# Interface replacements in a nanobody against a DUF2249 protein

The starting design was a 118-residue nanobody (VHH) that could not be placed reliably on its target, a DUF2249 domain-containing protein from Tissierellia. All structures and binding outcomes described here were computed, not measured.

Target sequence: MSILQIDTCGYEINDINDVVLRTFDSLPVGEKMVLINDTDPSHVFNQLEEKRFGKFEWEYIEEGPDVWKVSLAKKYLNYI

Starting binder: QVQLQESGGGLVQAGGSLRLSCTTSGFIFGINSISWFRQAPGEEREFVGRIRVASGDTRYADSVKGRFTISRDNAKNTFYLQMNSLKTEDTAVYYCAAILKINRRGYWGQGTQVTVSS

Predicted starting complex, target first:
């Protein structure tokens, strides 16, 4: 079983947000995806914070400067 | 142990104003952001606005932009939501929510009721 990876390098911010949110929504609860970008994908975190607060975990795997990787996990509905 | 407590909810006439408070405690390693959400009966919680603690940058949902303002006490343990020009559709339970700086975990307050009467 391979972990889903999304390489968003070179894409505009709004396009990255759309793809990542749609992909996150398709994840089964308890599953993870790996987001890869050439800059800090903090704008994706901002969108998740607004639209999926409490439903995800965000962990940096690699913090640049050239490659950024984030593990994004889908959590069960949890209001803490 | 992280805690958030909202206060300041109540009954207000349409066109009126109300200020909510969110008191924070137990955030030893700092807060990344404070957000406000609201939930009307039978609906999902809706984003209202956010302040980034380090920069002071704010962002608001389109439905409240120009009417609501988020601010912070200089003592830095209380955040406010100033709600002006209130409408009946603003009636909801309002929650403050925090993201911790160190691990990006989210925490909810208990909520405070705001009722806007016509």
């Amino acid at each position: 079983m391979s972990i889903l990876q999304i390489d968003t390098c070179g894409y505009e911010i709004n396009d990255i947000n759309d793809v990542v949110l749609r992909t996150f929504d398709s994840l089964p609860v308890g599953e993870k995806m790996v987001l890869i970008n050439d800059t800090d994908p903090s704008h994706v975190f901002n969108q998740l914070e607004e639209k999926r607060f409490g439903k995800f975990e965000w962990e940096y795997i690699e913090e640049g400067p050239d490659v950024w990787k984030v593990s994004l996990a889908k959590k069960y509905l949890n209001y803490i | 142990q992280v805690q958030l407590q909202e206060s300041g909810g109540g009954l207000v006439q349409a066109g009126g104003s109300l200020r909510l408070s969110c008191t924070t405690s137990g955030f030893i390693f700092g807060i990344n952001s404070i957000s406000w959400f609201r939930q009307a009966p039978g609906e999902e919680r809706e984003f209202v606005g956010r302040i980034r603690v380090a920069s002071g940058d704010t962002r608001y949902a389109d439905s409240v932009k120009g009417r609501f303002t988020i601010s912070r006490d200089n003592a830095k343990n209380t955040f406010y939501l100033q709600m002006n020009s209130l409408k009946t559709e603003d009636t909801a339970v309002y929650y403050c929510a925090a993201i911790l700086k160190i691990n990006r975990r989210g925490y909810w307050g208990q909520g405070t009721q705001v009722t806007v009467s016509s």

Numbering is sequential along each chain and follows no antibody scheme.

## Glu for Arg50, Trp for Arg52, His for Arg59

According to the model, glutamate in place of Arg50, tryptophan in place of Arg52 and histidine in place of Arg59, all in the binder's CDR2, likely diminished binding. Neither design had a dependable pose, so contacts could not explain the loss.

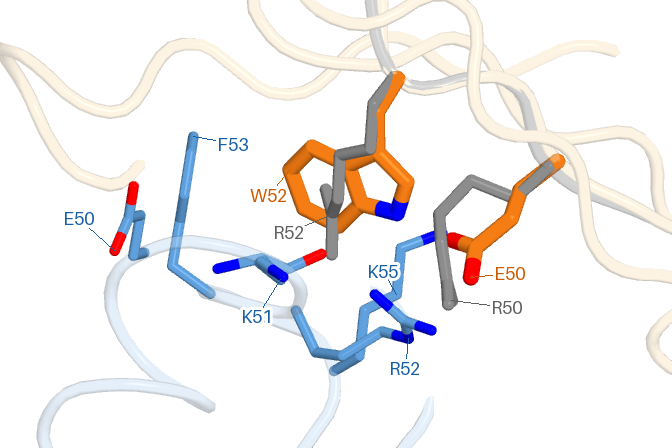
Trp52 and Glu50 replacing binder arginines, with the old binder overlaid, near target Glu50, Lys51 and Phe53 (old side chains gray, new orange, target blue). The close-ups each come from a single predicted structure, whose polar contacts are dashed; a bond that most other predictions lack is treated as absent in the text.

## Leu for Arg104

With leucine in place of Arg104 in CDR3, the predicted verdict was a large improvement. The binder now had a defined pose, with Leu104 against target Phe45, Trp58 and Tyr60. This aromatic patch plausibly suited a hydrophobic side chain better than a charged one. The replacement was carried forward.

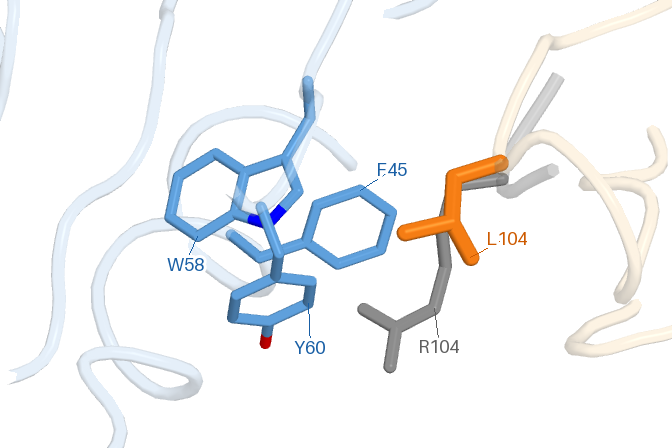
Leucine in place of Arg104, with target Phe45, Trp58 and Tyr60.

## Leu for Ile99, Arg for Asn103, Asp for Arg105

Leucine in place of Ile99, arginine in place of Asn103 and aspartate in place of Arg105 seemed to leave predicted affinity far lower. Ile99 had rested against target Phe45, Glu49 and Phe53, Asn103 had grazed target Trp58, and Arg105 had formed a salt bridge with target Glu57. The pose became uncertain, and none of these CDR3 replacements could be blamed alone.

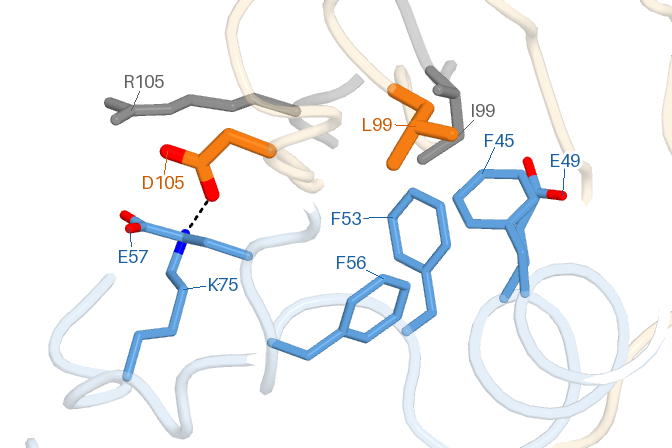
Binder Leu99 and Asp105 replacing isoleucine and arginine, with target Phe45, Phe53, Glu57 and Lys75.

## Asn for Leu104

Asparagine in place of Leu104 was predicted to weaken binding. It traded the aromatic packing for a hydrogen bond to the backbone of target Trp58, and binder Arg50 lost its packing against target Glu49. Here the new bond apparently did not repay those losses.

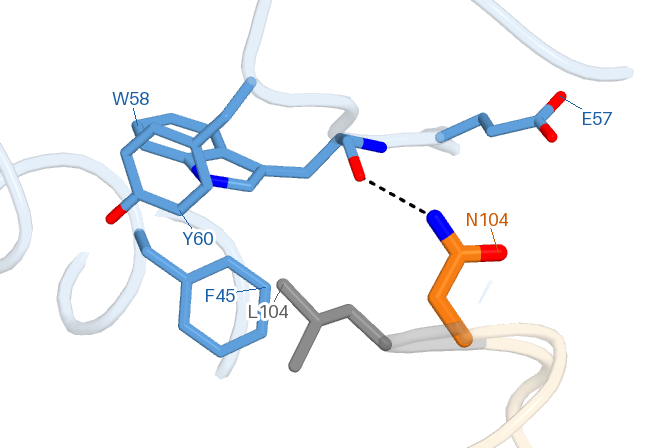
Asparagine in place of Leu104, with target Phe45, Trp58 and Tyr60.

## Arg for Asn103 beside Leu104

The binder with arginine in place of Asn103 was a weaker predicted hit than the best design so far. A faint contact with target Trp58 became a faint one with Glu57, while binder Leu104 gained a backbone-to-backbone hydrogen bond with target Trp58. These contacts did not explain the decline.

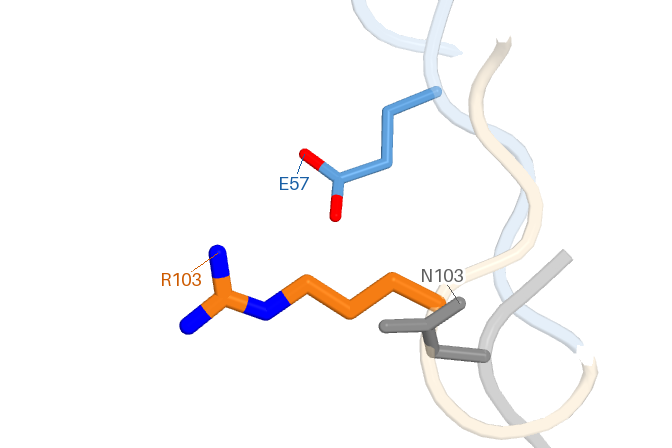
Arginine in place of Asn103, with target Glu57.

## Leu for Ile99, Asn for Leu104, Asp for Arg105

The variant with leucine in place of Ile99, asparagine in place of Leu104 and aspartate in place of Arg105 was expected to bind more tightly than the best design so far. Leu99 kept isoleucine's three partners. Asn104 lay against target Phe56 and Glu57 and hydrogen-bonded to the Trp58 backbone. The charge reversal at 105 moved its salt bridge from target Glu57 to Lys75, which also gained a hydrogen bond with the backbone of binder Asn103.

Because Asn104 had been unfavorable alone, its value seemed to depend on its neighbors. All three replacements were carried forward.

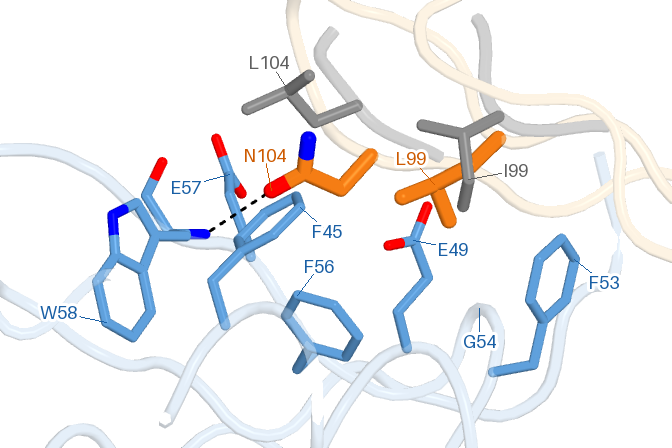
Binder Asn104 and Leu99 replacing leucine and isoleucine, with the old binder overlaid, near target Phe45, Phe53, Phe56 and Trp58.

## Lys for Arg52, Thr for Ala98, Asp for Asn104

By the model's account, lysine in place of Arg52, threonine in place of Ala98 and aspartate in place of Asn104 likely diminished binding greatly. No reliable pose remained. Binder Arg52 had hydrogen-bonded to target Asn46 and paired with Glu49, and Ala98 had brushed target Phe53. Repulsion between Asp104 and target Glu57 was one possible cause among several.

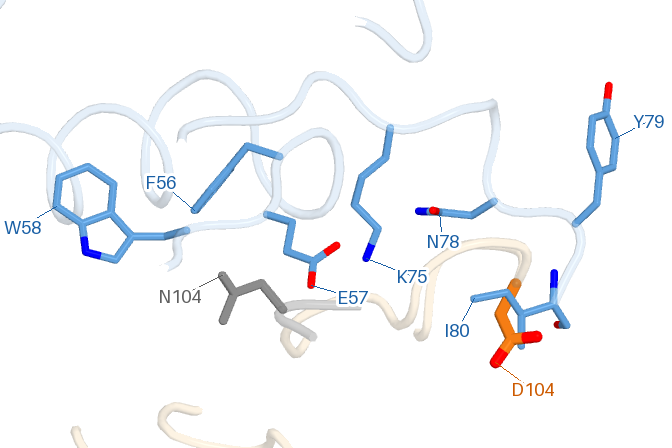
Aspartate in place of Asn104, laid onto the earlier pose, with target Phe56, Glu57 and Trp58.

## Arg for Gly106

When arginine was introduced in place of Gly106, the computed verdict was severe impairment. The glycine had lightly touched target Phe53 and Gly54, and the variant had no settled pose. There may have been too little room for a long side chain beside this target loop.

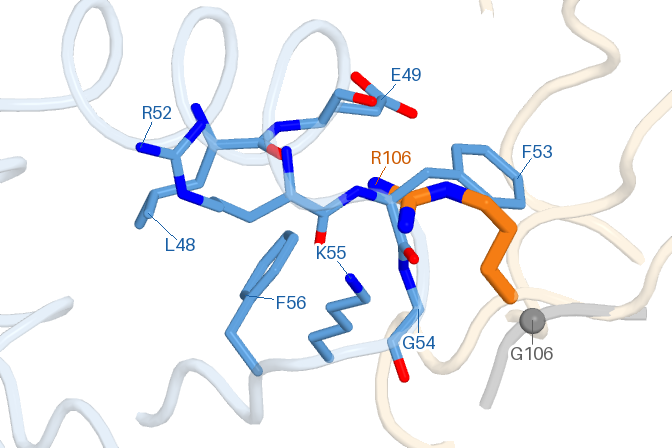
Arginine in place of Gly106, laid onto the earlier pose, with target Phe53, Gly54 and Phe56.

## Arg for Asn103 beside Asn104

Arginine in place of Asn103 appeared to leave modelled affinity higher. The backbone hydrogen bond to target Lys75 remained, and the longer side chain now lay against target Glu57. The same replacement had hurt earlier, when binder Arg105 was paired with Glu57, so that acidic residue may since have become more available. Arg103 was carried forward.

This variant also differed from the poorly placed Leu99, Arg103 and Asp105 variant only by having asparagine rather than leucine at 104. In this version of the loop, the predictions therefore strongly preferred asparagine.

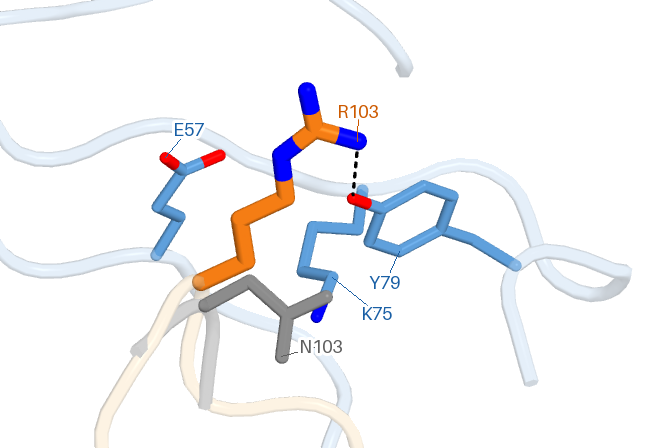
Arginine in place of Asn103, with target Glu57, Lys75 and Tyr79.

## Thr for Ser33, Pro for Arg50, Ala for Gly106

Threonine in place of Ser33, proline in place of Arg50 and alanine in place of Gly106 weakened predicted binding. In CDR1, Thr33 kept the hydrogen bond to target Glu49 and added packing, while Ala106 met target Phe53. Pro50, however, gave up salt bridges to target Glu49 and Glu50. Binder Arg59 switched its salt bridge from Glu50 to Glu49, and Leu99 lost target Phe45. The lost charge pairing may have outweighed the added packing.

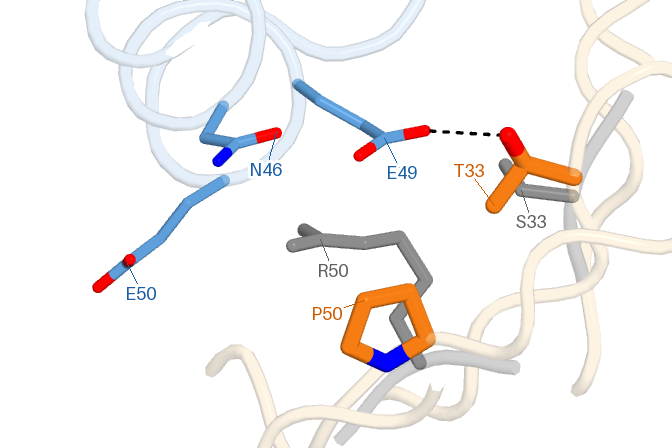
Binder Pro50 and Thr33 replacing arginine and serine, with target Asn46, Glu49 and Glu50.

## Phe for Ala97

The binder with phenylalanine in place of Ala97 was a far weaker predicted hit than the best design so far. Alanine's methyl group had already reached target Phe53, and the variant could not be placed with confidence. A full ring probably overcrowded that contact.

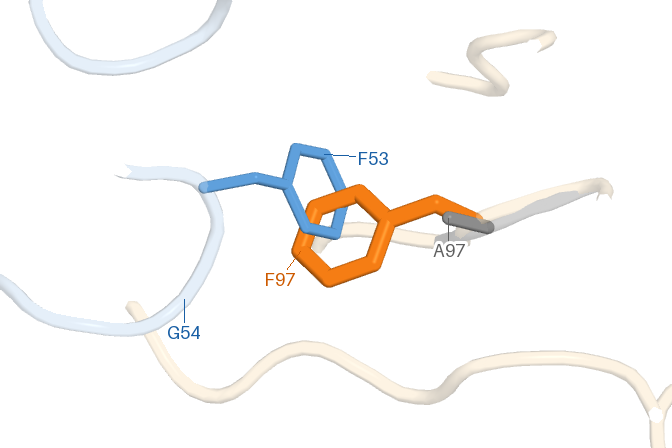
Phenylalanine in place of Ala97, laid onto the earlier pose, with target Phe53 and Gly54.

## Val for Ala98, Gln for Leu99, Tyr for Gly106

The variant with valine in place of Ala98, glutamine in place of Leu99 and tyrosine in place of Gly106 was expected to bind much less tightly. All three original residues had bordered target Phe53. Added bulk, or a polar amide where leucine had met aromatic rings, could have accounted for the loss of a defined pose.

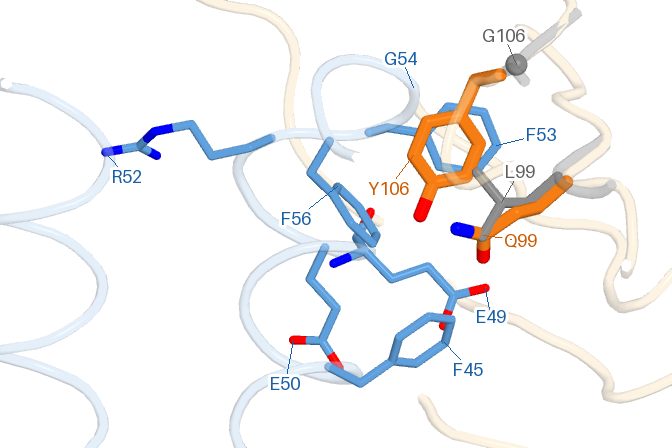
Binder Gln99 and Tyr106 replacing leucine and glycine, laid onto the earlier pose, with target Phe45, Glu49 and Phe53.

## Leu for Arg52

The model indicated that leucine in place of binder Arg52 likely diminished binding. Arginine had engaged the target helix through packing on Phe45, a hydrogen bond to Asn46 and a salt bridge with Glu49. Leucine made no lasting contact, presumably lacking both reach and charge. Binder Arg50 also lost its salt bridge with target Glu50.

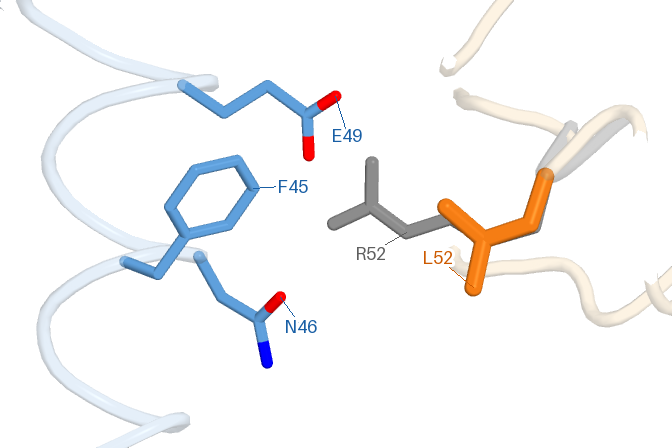
Leucine in place of binder Arg52, with target Phe45, Asn46 and Glu49.

## Gly for Asn104

With glycine in place of Asn104, the predicted verdict was a large impairment. The packing along the target strand and the hydrogen bond to Trp58 gave way to glancing contacts with target Gly54, Phe56 and Lys75. The asparagine side chain appeared to anchor this part of CDR3.

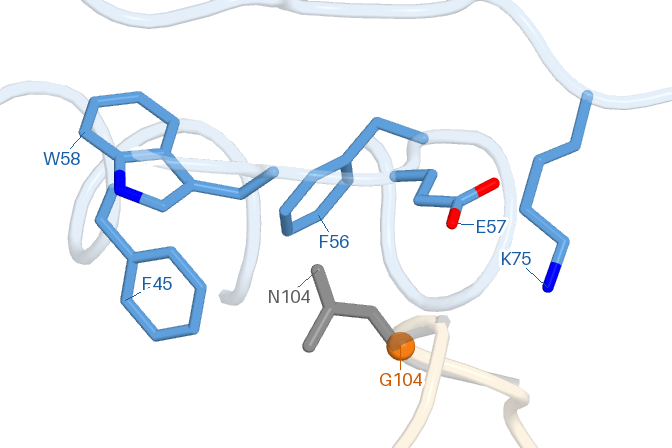
Glycine in place of Asn104, with target Phe56, Glu57 and Trp58.

## Tyr for Arg103

Tyrosine in place of Arg103 seemed to leave computed affinity lower. It retained the packing against target Glu57 and the backbone hydrogen bond to Lys75, but binder Asn104 no longer rested on target Phe56. Removing a positive charge beside Glu57 may also have mattered.

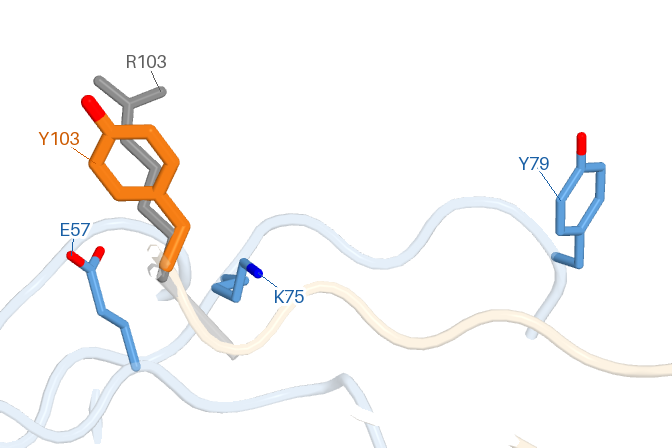
Tyrosine in place of Arg103, with target Glu57, Lys75 and Tyr79.

## Ile for Gly106

Isoleucine in place of Gly106 was predicted to weaken binding sharply. Glycine's close approach to target Phe53 and Gly54 gave way to an uncertain pose. Since a hydrophobic residue fared as poorly as arginine, size or backbone flexibility seemed a likelier cause than charge.

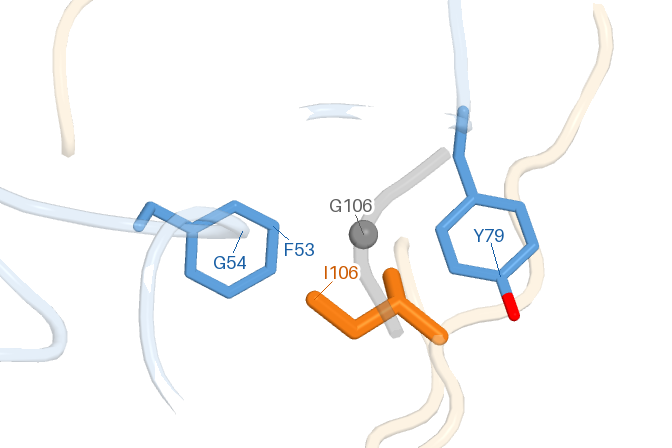
Isoleucine in place of Gly106, with target Phe53, Gly54 and Tyr79.

## Asp for Leu99, His for Arg103, Leu for Asn104

The binder with aspartate in place of Leu99, histidine in place of Arg103 and leucine in place of Asn104 was a much weaker predicted hit, without a trustworthy pose. Asp99 would have put a negative charge beside target Glu49, His103 would have offered little charge to target Glu57, and Leu104 lacked the amide that had bonded to target Trp58. Any of these could have contributed.

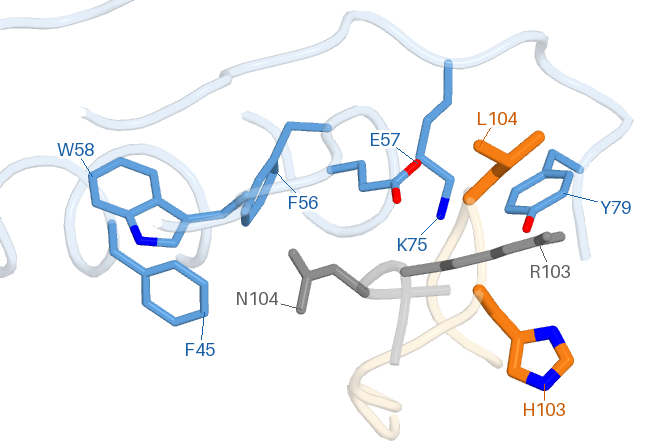
Binder Leu104 and His103 replacing asparagine and arginine, laid onto the earlier pose, with target Glu57, Trp58 and Lys75.

## Pro for Arg52, Ser for Asp105, Ser for Gly106

The variant with proline in place of Arg52 and serine in place of both Asp105 and Gly106 was expected to bind far less tightly. Its placement was unresolved. It removed side chains that had formed salt bridges with target Glu49 and Lys75, though their loss could not be separated from the change at 106.

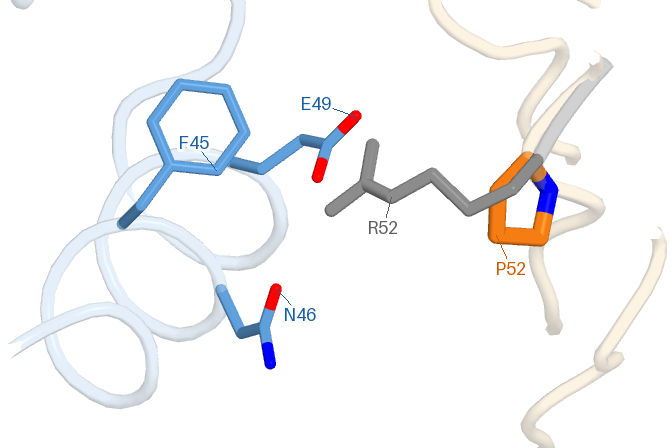
Proline in place of binder Arg52, laid onto the earlier pose, with target Phe45, Asn46 and Glu49.

## Asn for Arg50, Phe for Leu99, His for Gly106

Going by the model, asparagine in place of Arg50, phenylalanine in place of Leu99 and histidine in place of Gly106 likely reduced binding greatly. No convincing pose emerged. Plausible causes were the loss of Arg50's salt bridges to target Glu49 and Glu50, and two new rings crowding target Phe53.

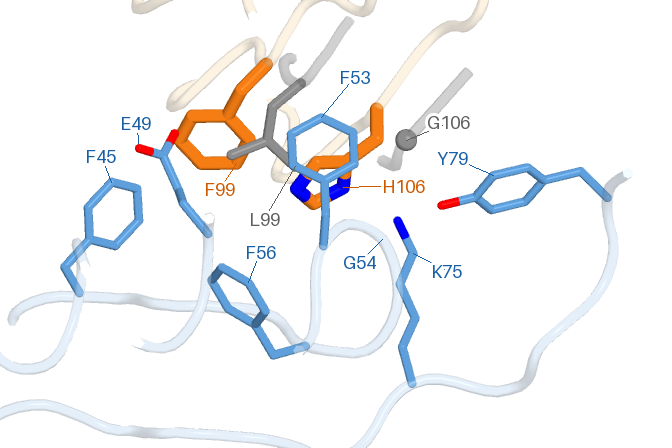
Binder Phe99 and His106 replacing leucine and glycine, with target Phe45, Glu49, Phe53 and Gly54.

## The final design and what the target wants

The best design overall had leucine in place of Ile99, arginine in place of Asn103, asparagine in place of Arg104 and aspartate in place of Arg105. It was predicted to bind far better than the start, through a confidently modelled interface.

Final binder: QVQLQESGGGLVQAGGSLRLSCTTSGFIFGINSISWFRQAPGEEREFVGRIRVASGDTRYADSVKGRFTISRDNAKNTFYLQMNSLKTEDTAVYYCAALLKIRNDGYWGQGTQVTVSS

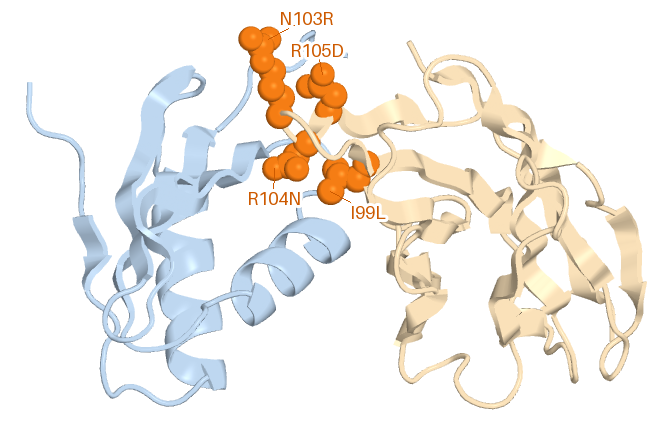
The whole final complex, with the target pale blue, the binder pale orange and side chains that differ from the start as orange spheres.

At the target's acidic helix, the predictions favored long, positive side chains. Binder Arg50, Arg52 and Arg59 shared salt bridges with target Glu49 and Glu50, supported by a hydrogen bond from binder Ser33 and packing from binder Phe47. Around target Phe53 they favored a close hydrophobic fit, supplied by binder Phe37, Ala97, Leu99 and Trp108, with glycine kept at 106. Binder Tyr107 extended the packing to target Ile80.

Along the target strand and at Lys75, they favored a matched polar set: binder Arg103 against target Glu57, Asn104 bonded to the target's Trp58 backbone, and Asp105 paired with target Lys75. The preferences at 103 and 104 were reversed while Ile99 and Arg105 were present, so these residues were best considered together. The predictions disfavored bulk at 97 or 106, removal of the Asn104 side chain and loss of the CDR2 arginines. Polar or aromatic residues at 99 also looked worth avoiding, although they were tried only alongside other replacements.